# Side-chain substitutions in a minibinder against a siderophore-interacting protein

The surface covered by the binder, on a siderophore-interacting protein from *Microbacterium*, comprised an exposed β-strand, a neighbouring helix and a loop near the N-terminus. It combined aromatic and aliphatic side chains with several basic ones.

Target sequence: MGWTGYGLHWHPGDAGRFLIIADETAFPAVRGILDSLGPDARAEVILECGHPADDLISPAAPDTTRVHRVLRDAPDSTAIERAVHAWGATHGASAREDTAFYAWIAGESGMTTGIRRYLTSDLGIPKDRVSFLGYWRRGGPLVG

Starting sequence of the 66-residue minibinder: MRRRYSKEDVDYFMLFERGGDIYALVAYRGKEDLFEFDDDFDENMEEYERELERVISRFFRRYFDN

Here is the predicted structure of the unmutated complex.
């Protein structure tokens, strides 16, 4: 994984309410972020992986965190995008208005940029409260 | 080379935010460089693809065209 070579780009400032969206390439970073959160933080995590055994986050999630795991349903799966859209339908308006809200998205570049677009353009969450790290590599399991 | 380039032409790339700006790290055959990525790609997939082509073409022009 190339993520750690360029940092996590996790810059929550004074935020206390988190949305963390990732595929399995970013699970080590997700673990580190969750371990860094204080007792007053509240985190929602939406994870995508190809197999249930790849979900190393849910079994060890802290009490401050809710985890929703989705499995890819096809090689070009949109399952995580659909899960984020369902979240947005319920929580998007409150997240847009909440200055303590921060979103972090990490994984394959198409997924991360598409979800960022949904959060900022469709839901109207300010860009300075959404960070992302998208990766693509020739010949890797995450290439389209 | 003056053809249009896409993500399949490089070894890897990474997109990320830093200081409010978007950057693309592009790598191919031992060359690696960082380019500012136009934040307007948020409008739709077509704009994302256009911006990605622009950045990758600049990378190839800088390092592999004479």
């Amino acid at each position: 994984m190339g993520w750690t070579g360029y940092g996590l780009h996790w810059h929550p400032g004074d935020a206390g309410r988190f949305l963390i969206i990732a595929d399995e390439t970013a699970f080590p970073a997700v673990r580190g972020i969750l371990d860094s959160l204080g007792p007053d933080a509240r985190a929602e995590v939406i994870l995508e992986c190809g197999h249930p055994a790849d979900d190393l986050i849910s079994p060890a999630a802290p009490d401050t965190t809710r985890v929703h795991r989705v499995l890819r349903d096809a090689p070009d799966s949109t399952a995580i995008e659909r899960a984020v859209h369902a979240w947005g339908a319920t929580h998007g308006a409150s997240a847009r208005e909440d200055t303590a809200f921060y979103a972090w998205i990490a994984g394959e570049s198409g997924m991360t940029t598409g979800i960022r677009r949904y959060l900022t353009s469709d839901l109207g969450i300010p860009k300075d409260r959404v960070s992302f790290l998208g990766y693509w590599r020739r010949g890797g399991p995450l290439v389209g | 080379m003056r053809r249009r380039y896409s993500k399949e032409d490089v070894d890897y790339f990474m997109l990320f935010e830093r200081g409010g700006d978007i950057y693309a790290l592009v790598a191919y055959r031992g060359k690696e460089d960082l380019f500012e990525f136009d934040d307007d790609f948020d409008e739709n997939m077509e704009e994302y693809e256009r911006e990605l082509e622009r950045v990758i073409s600049r990378f190839f022009r800088r390092y592999f065209d004479n």

All structures and changes in binding described here came from computation, not experiment.

In the starting model, the binder's first strand paired with the target backbone at G134, W136 and R138, while its helices faced target T113, R116 and K127. Each step modified the template, meaning the best design up to that point. Below, residues belong to the binder unless marked as the target's.

## Step 1. M14I and N44S

M14, in the first strand, lay against target Y6, L133 and Y135, while the loop residue N44 grazed target R117. For predicted binding, M14I with N44S was beneficial, and the variant became the template. I14 retained only target Y6, S44 remained marginal, and D39 lost its salt bridges to target R116 and K127. These contacts did not explain the gain, and neither substitution could be credited alone.

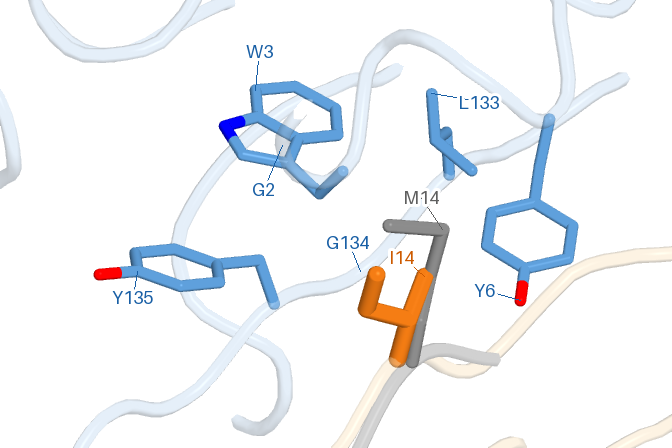
M14I near target Y6, L133 and Y135, with the old side chain in gray, the new in orange and target residues in blue. Each close-up shows one of several predicted models, with close polar atoms joined by dashes; the text follows the consensus of the predictions, so the two can differ.

## Step 2. I14E and Y48F

I14 touched target Y6, and Y48, in the second helix, hydrogen-bonded to target S109 and rested on target T113. Benchmarked against the template, the I14E/Y48F variant ranked lower for predicted binding and was discarded. E14 met target L133 instead, and F48 made no stable contact. Both the added charge and the missing hydroxyl may have contributed.

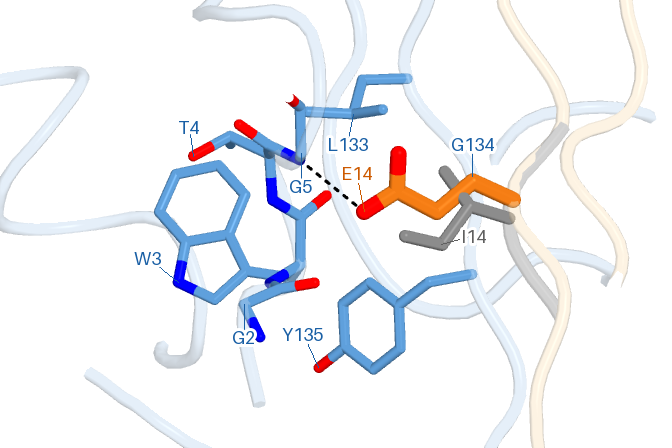
I14E beside target W3, T4, L133 and Y135.

## Step 3. E8M and L15V

The loop residue E8 brushed target W136 and R138. L15, in the first strand, contacted target F132 and paired with the backbone of target G134. The computed verdict on E8M with L15V was neutral, so the template stood. M8 lay against target W136 and made a backbone hydrogen bond to target R138, without evident net benefit. V15 preserved the leucine's contacts, suggesting that a smaller aliphatic residue could serve.

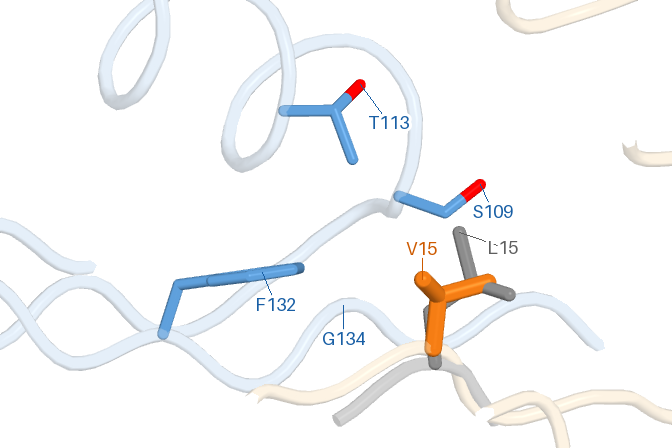
L15V with target S109, T113, F132 and G134.

## Step 4. F16L

F16, in the first strand, sat against target Y6, H9 and L133. F16L was expected to leave affinity about intact and was not retained. L16 made only glancing contacts and Y48 left target T113, but E17, D40 and F41 engaged target S131, K127 and F132, respectively. The gains may have offset the losses.

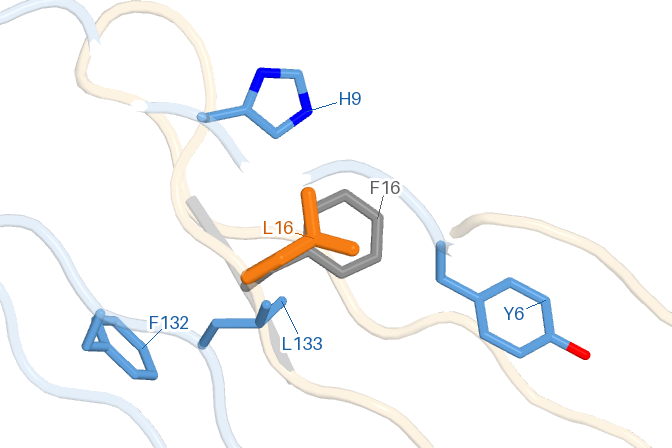
F16L among target Y6, H9, F132 and L133.

## Step 5. F13V and L15T

F13 contacted target S109 and W136, and L15 target F132; both took part in strand pairing. F13V with L15T left a far weaker predicted binder, which was rejected. The variant could not be placed reliably on the target. Shrinking both hydrophobic side chains, and making one polar, plausibly removed support for the paired strand.

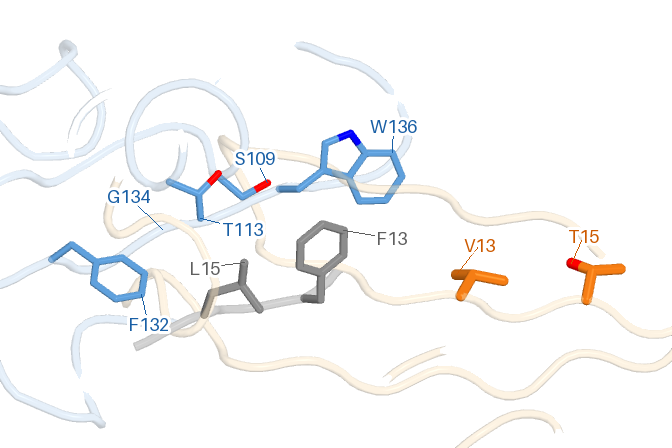
F13V and L15T, superimposed on the earlier design's pose, near target S109, F132 and W136.

## Step 6. I14E

I14, which touched target Y6, was now replaced alone. In terms of modelled binding, I14E was detrimental, and the isoleucine stayed. E14 lay against target L133 and Y135, while V10 and F13 lost their packing with target W136. New contacts, including a salt bridge from K7 to target E108, evidently did not compensate. The carboxylate found no hydrogen-bond partner on the target, so its partial burial may have been costly.

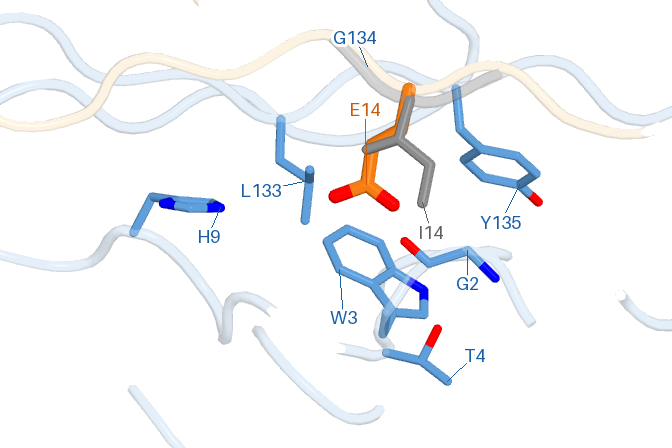
I14E with target H9, L133 and Y135.

## Step 7. I22F and D40N

I22, in the second strand, touched target F132, whereas D40, in the first helix, had no lasting contact. Compared with the template, the I22F/D40N variant ranked higher for predicted binding and replaced it. F22 reached both target F132 and R116, while N40 remained uninvolved. F41 gained contact with target F132 and a backbone hydrogen bond to target R117, and Y48 settled against target S109. An aromatic ring suits both phenylalanine and arginine neighbours, offering a plausible explanation, although the substitutions were not separated.

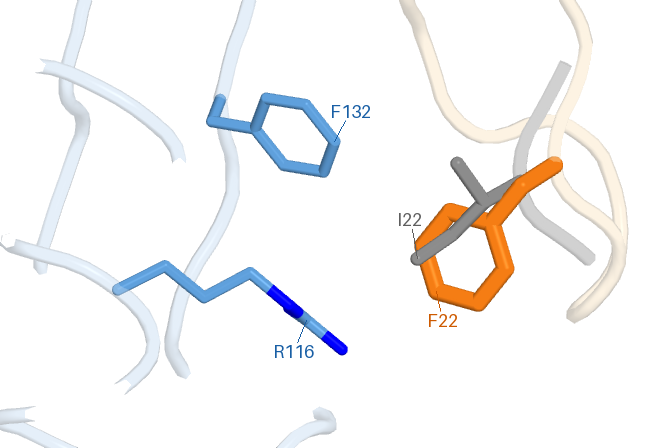
I22F beside target R116 and F132.

## Step 8. S44Y

S44, in the loop between the helices, now made a backbone hydrogen bond to target R117. S44Y was evaluated for its effect on binding, and the prediction was unfavorable, so serine was kept. Y44 had no stable contact, Y48 lost its packing with target S109 and G110, and E17 its bond to target H9. The bulky ring may have disturbed the loop and the following helix.

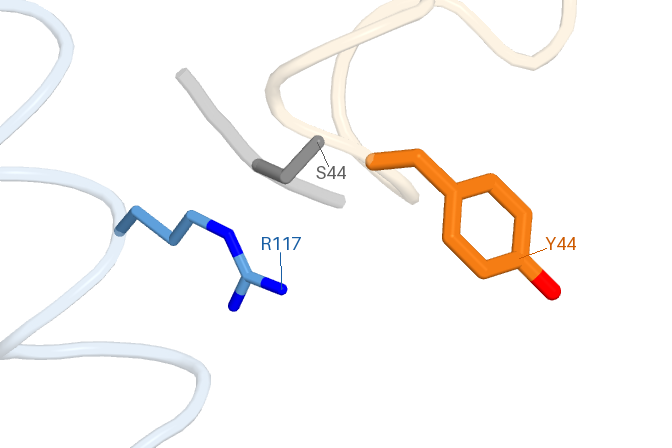
S44Y next to target R117.

## Step 9. L15F and F22L

L15 and F22 both contacted target F132, and F22 also met target R116. L15F with F22L was expected to lower affinity greatly and was dropped. F15 spread across target S109, T113, F132 and G134, but L22 lost target R116, S44 its bond to target R117, and Y48 its hold on target S109. The ring at position 15 may have crowded Y48 while failing to replace the one removed from position 22.

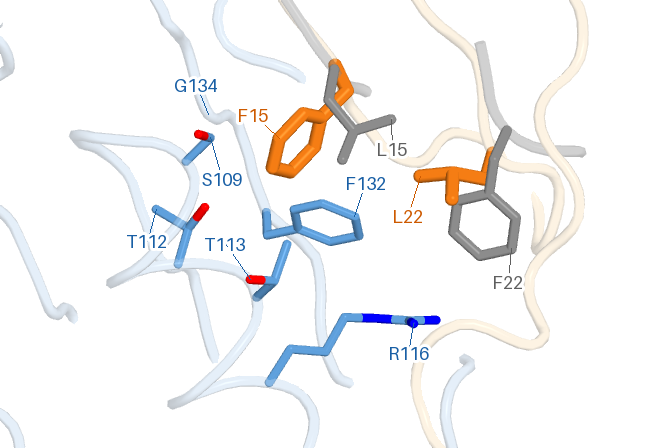
L15F and F22L with target S109, T113, R116 and F132.

## Step 10. M45K

M45, in the second helix, only skimmed target G110 and R117. M45K made the design a stronger binder in the prediction and was carried forward. K45 scarcely met target R117, but Y48 gained a hydrogen bond to the backbone of target G110, while I14 and E32 lost contact with target Y6. The benefit was probably indirect, perhaps because lysine suited an exposed position and let the helix seat differently.

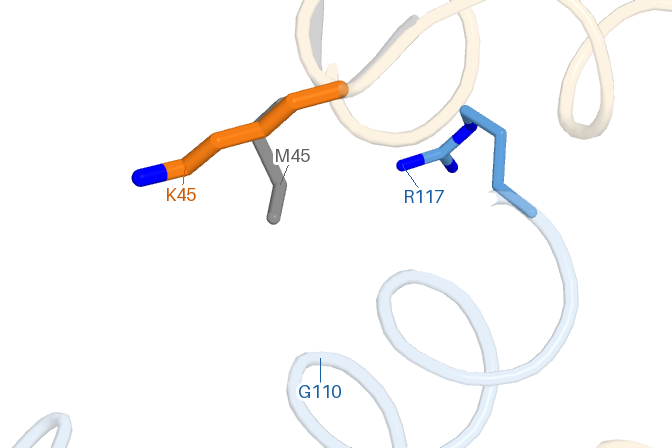
M45K near target G110 and R117.

## Step 11. K7R, I14E and N66Q

The loop residue K7 formed a salt bridge with target E108 and touched target W136. I14 now lay against target L133, and the terminal N66 had no stable contact. As far as computed binding went, K7R, I14E and N66Q were together beneficial, and all entered the template.

R7 kept only target W136, and Q66 stayed uninvolved. E14 contacted target T4, L133 and Y135 and hydrogen-bonded to the backbone of target G5 and Y6, while Y12 gained target Y135. Those hydrogen bonds, absent in steps 2 and 6, may explain why glutamate was accommodated here, but its own contribution was not isolated.

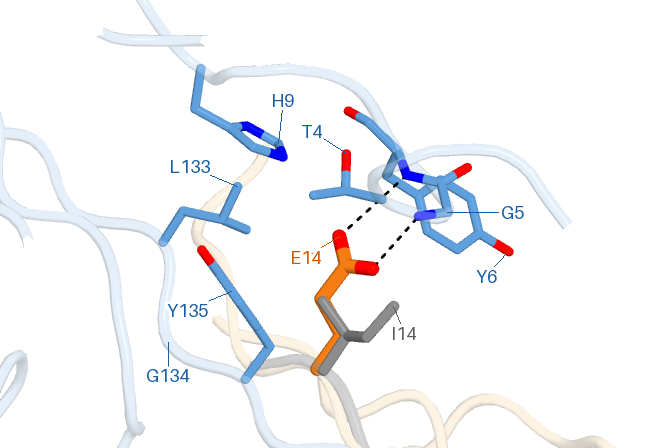
I14E among target T4, G5, Y6, L133 and Y135.

## Step 12. F13V

The ring of F13 lay against target S109 and W136. Relative to the template, the F13V variant ranked far lower for predicted binding and was discarded. V13 kept the backbone bond to target W136 but lost the packing; E14 also lost target Y135, and L15 target F132. Valine favors strands, yet it was apparently too short to fill this site.

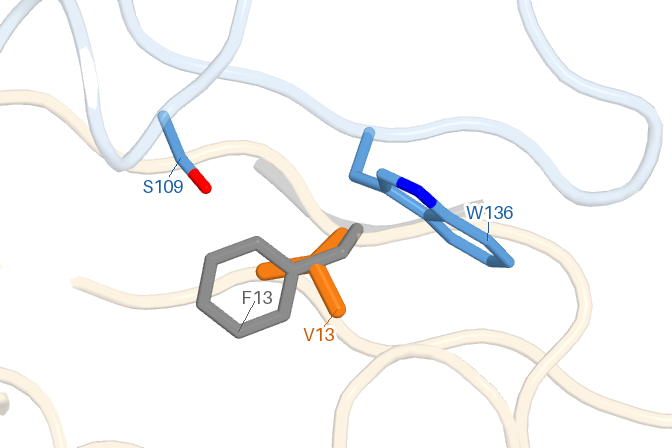
F13V beside target S109 and W136.

## Step 13. F22Y and Y48A

F22 contacted target R116 and F132. Y48 rested on target S109, G110 and T113, hydrogen-bonding to the first two. The computed assessment of F22Y with Y48A was strongly unfavorable, and neither was kept. Y22 preserved its packing and added a hydrogen bond to target R116, whereas A48 merely grazed target R117. Removing the large side chain from position 48 was a likely cause, though an effect of F22Y could not be excluded.

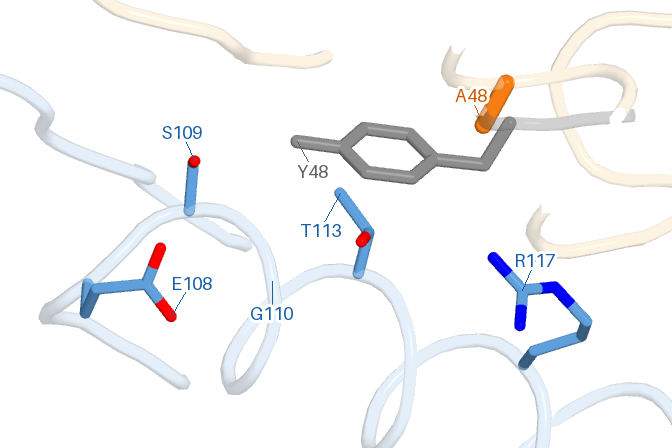
Y48A with target S109, G110, T113 and R117.

## Step 14. Y12M and F22I

Y12, in the first strand, lay against target Y135 and R137, and F22 against target R116 and F132. Y12M with F22I was predicted to reduce affinity sharply, so the template was unchanged. No dependable bound arrangement emerged. Each substitution removed a ring that contacted an aromatic residue and an arginine, and either loss could have mattered.

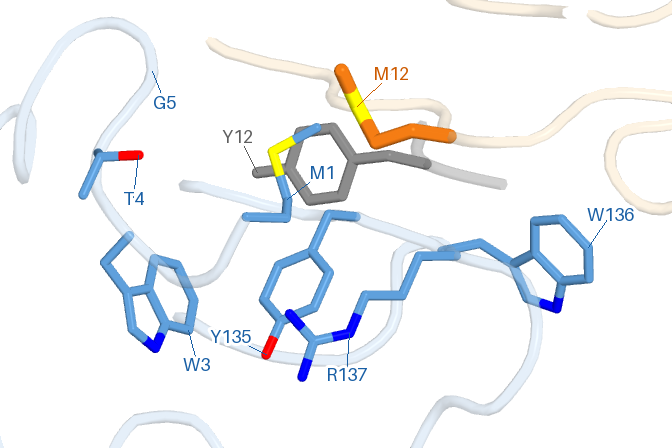
Y12M near target W3, Y135 and R137.

## Step 15. Y48F

Y48 hydrogen-bonded to target S109 and the backbone of target G110, besides packing against that helix. Y48F yielded a much weaker binder in the model and was rejected. F48 still contacted target S109, G110 and T113, but the hydrogen bonds were gone, and Y12 lost target Y135. Since only the hydroxyl had been removed, its bonds appeared central to the tyrosine's role.

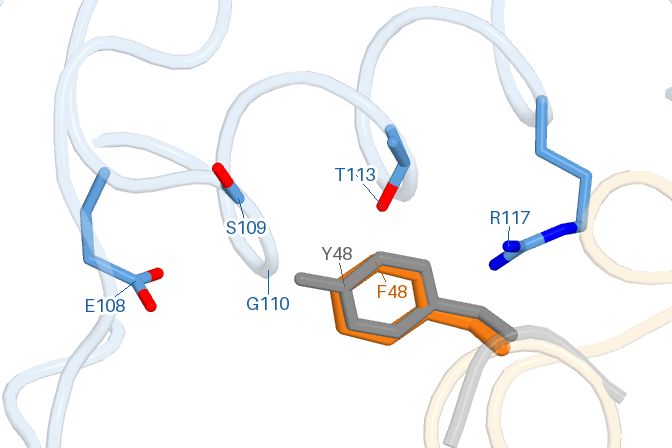
Y48F beside target S109, G110 and T113.

## Step 16. R7K, F16M and Y48A

R7 touched target W136, F16 touched target Y6 and H9, and Y48 engaged target S109, G110 and T113. For predicted binding, the combination of R7K, F16M and Y48A was severely detrimental, and it was not adopted. The modelled complex was too uncertain to interpret. The result was consistent with the other replacements of Y48, although all three substitutions may have contributed.

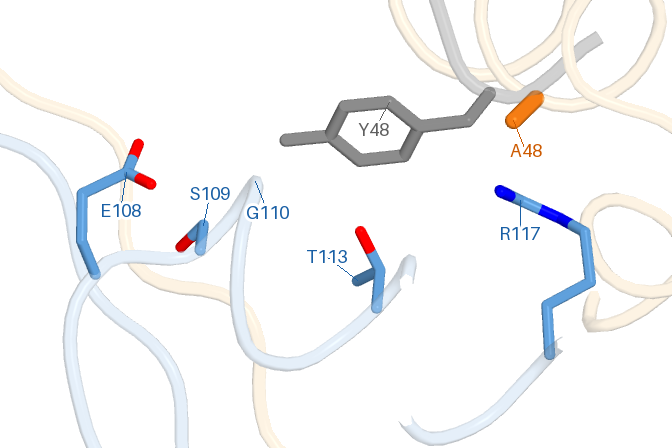
Y48A near target E108, S109, G110 and T113.

## Step 17. E17K and D42P

E17, in the first strand, made a backbone hydrogen bond to target H9. D42, in the first helix, formed salt bridges with target R116 and K127 and a backbone hydrogen bond to target R117. Set against the template, the E17K/D42P variant ranked far lower for computed binding and was dropped. Its position on the target was unresolved. Proline cannot form those salt bridges and may have distorted the helix, while lysine added positive charge near an already basic surface.

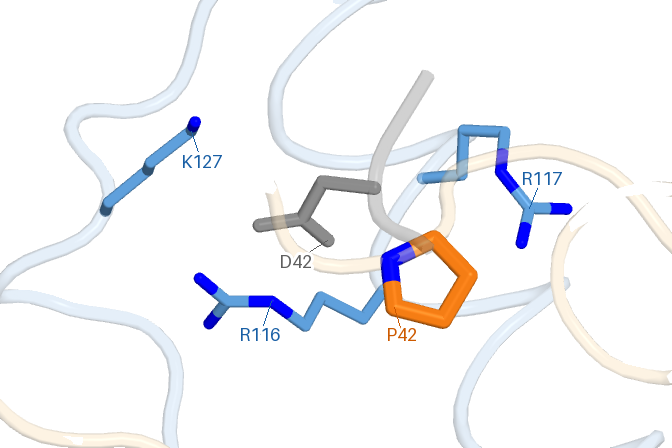
D42P, superimposed on the earlier design's pose, with target R116, R117 and K127.

## Step 18. D42F and K45R

D42 paired with target R116 and K127, while K45 lightly touched target R117. When D42F with K45R was evaluated, the binding prediction was highly unfavorable, and the template stood. No reliable placement was obtained. Losing the carboxylate from a basic patch was a plausible cause, but it was not separated from the effect of K45R.

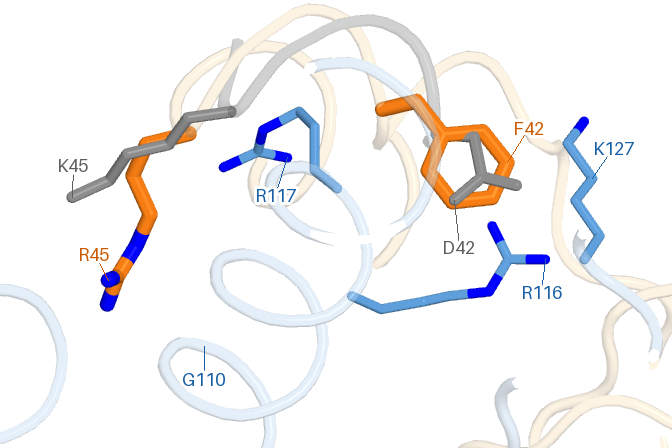
D42F and K45R near target G110, R116, R117 and K127.

## The final design and the target's preferences

The best design was the template established in step 11, which ranked far above the start for predicted binding and had a confidently modelled interface. It carried K7R, M14E (by way of isoleucine), I22F, D40N, N44S, M45K and N66Q.

Final sequence: MRRRYSREDVDYFELFERGGDFYALVAYRGKEDLFEFDDNFDESKEEYERELERVISRFFRRYFDQ

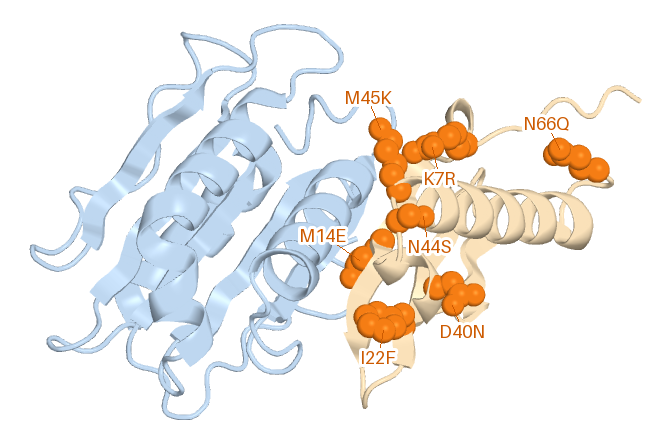
The final complex, with the target in pale blue, the binder in pale orange and side chains that differ from the start as orange spheres.

The predictions favored a binder strand paired with target G134, W136 and R138 and supported by large side chains. Single substitutions gave the clearest evidence for phenylalanine at position 13, against target S109 and W136, and for tyrosine at 48, with its hydroxyl bonded to target S109 and G110. Combined substitutions suggested, less firmly, aromatic rings at 12 and 22, an aliphatic residue at 15, and an acid at 42 facing target R116 and K127.

Lysine was preferred to methionine at 45, and position 16 tolerated leucine. Glutamate at 14 appeared in an improved design only when it could hydrogen-bond to the target's N-terminal loop. The predictions argued against shrinking F13, removing the hydroxyl of Y48 or placing a bulky ring at 44 and, more tentatively, against an aromatic or polar residue at 15, an aliphatic one at 22, or loss of the charge at 42.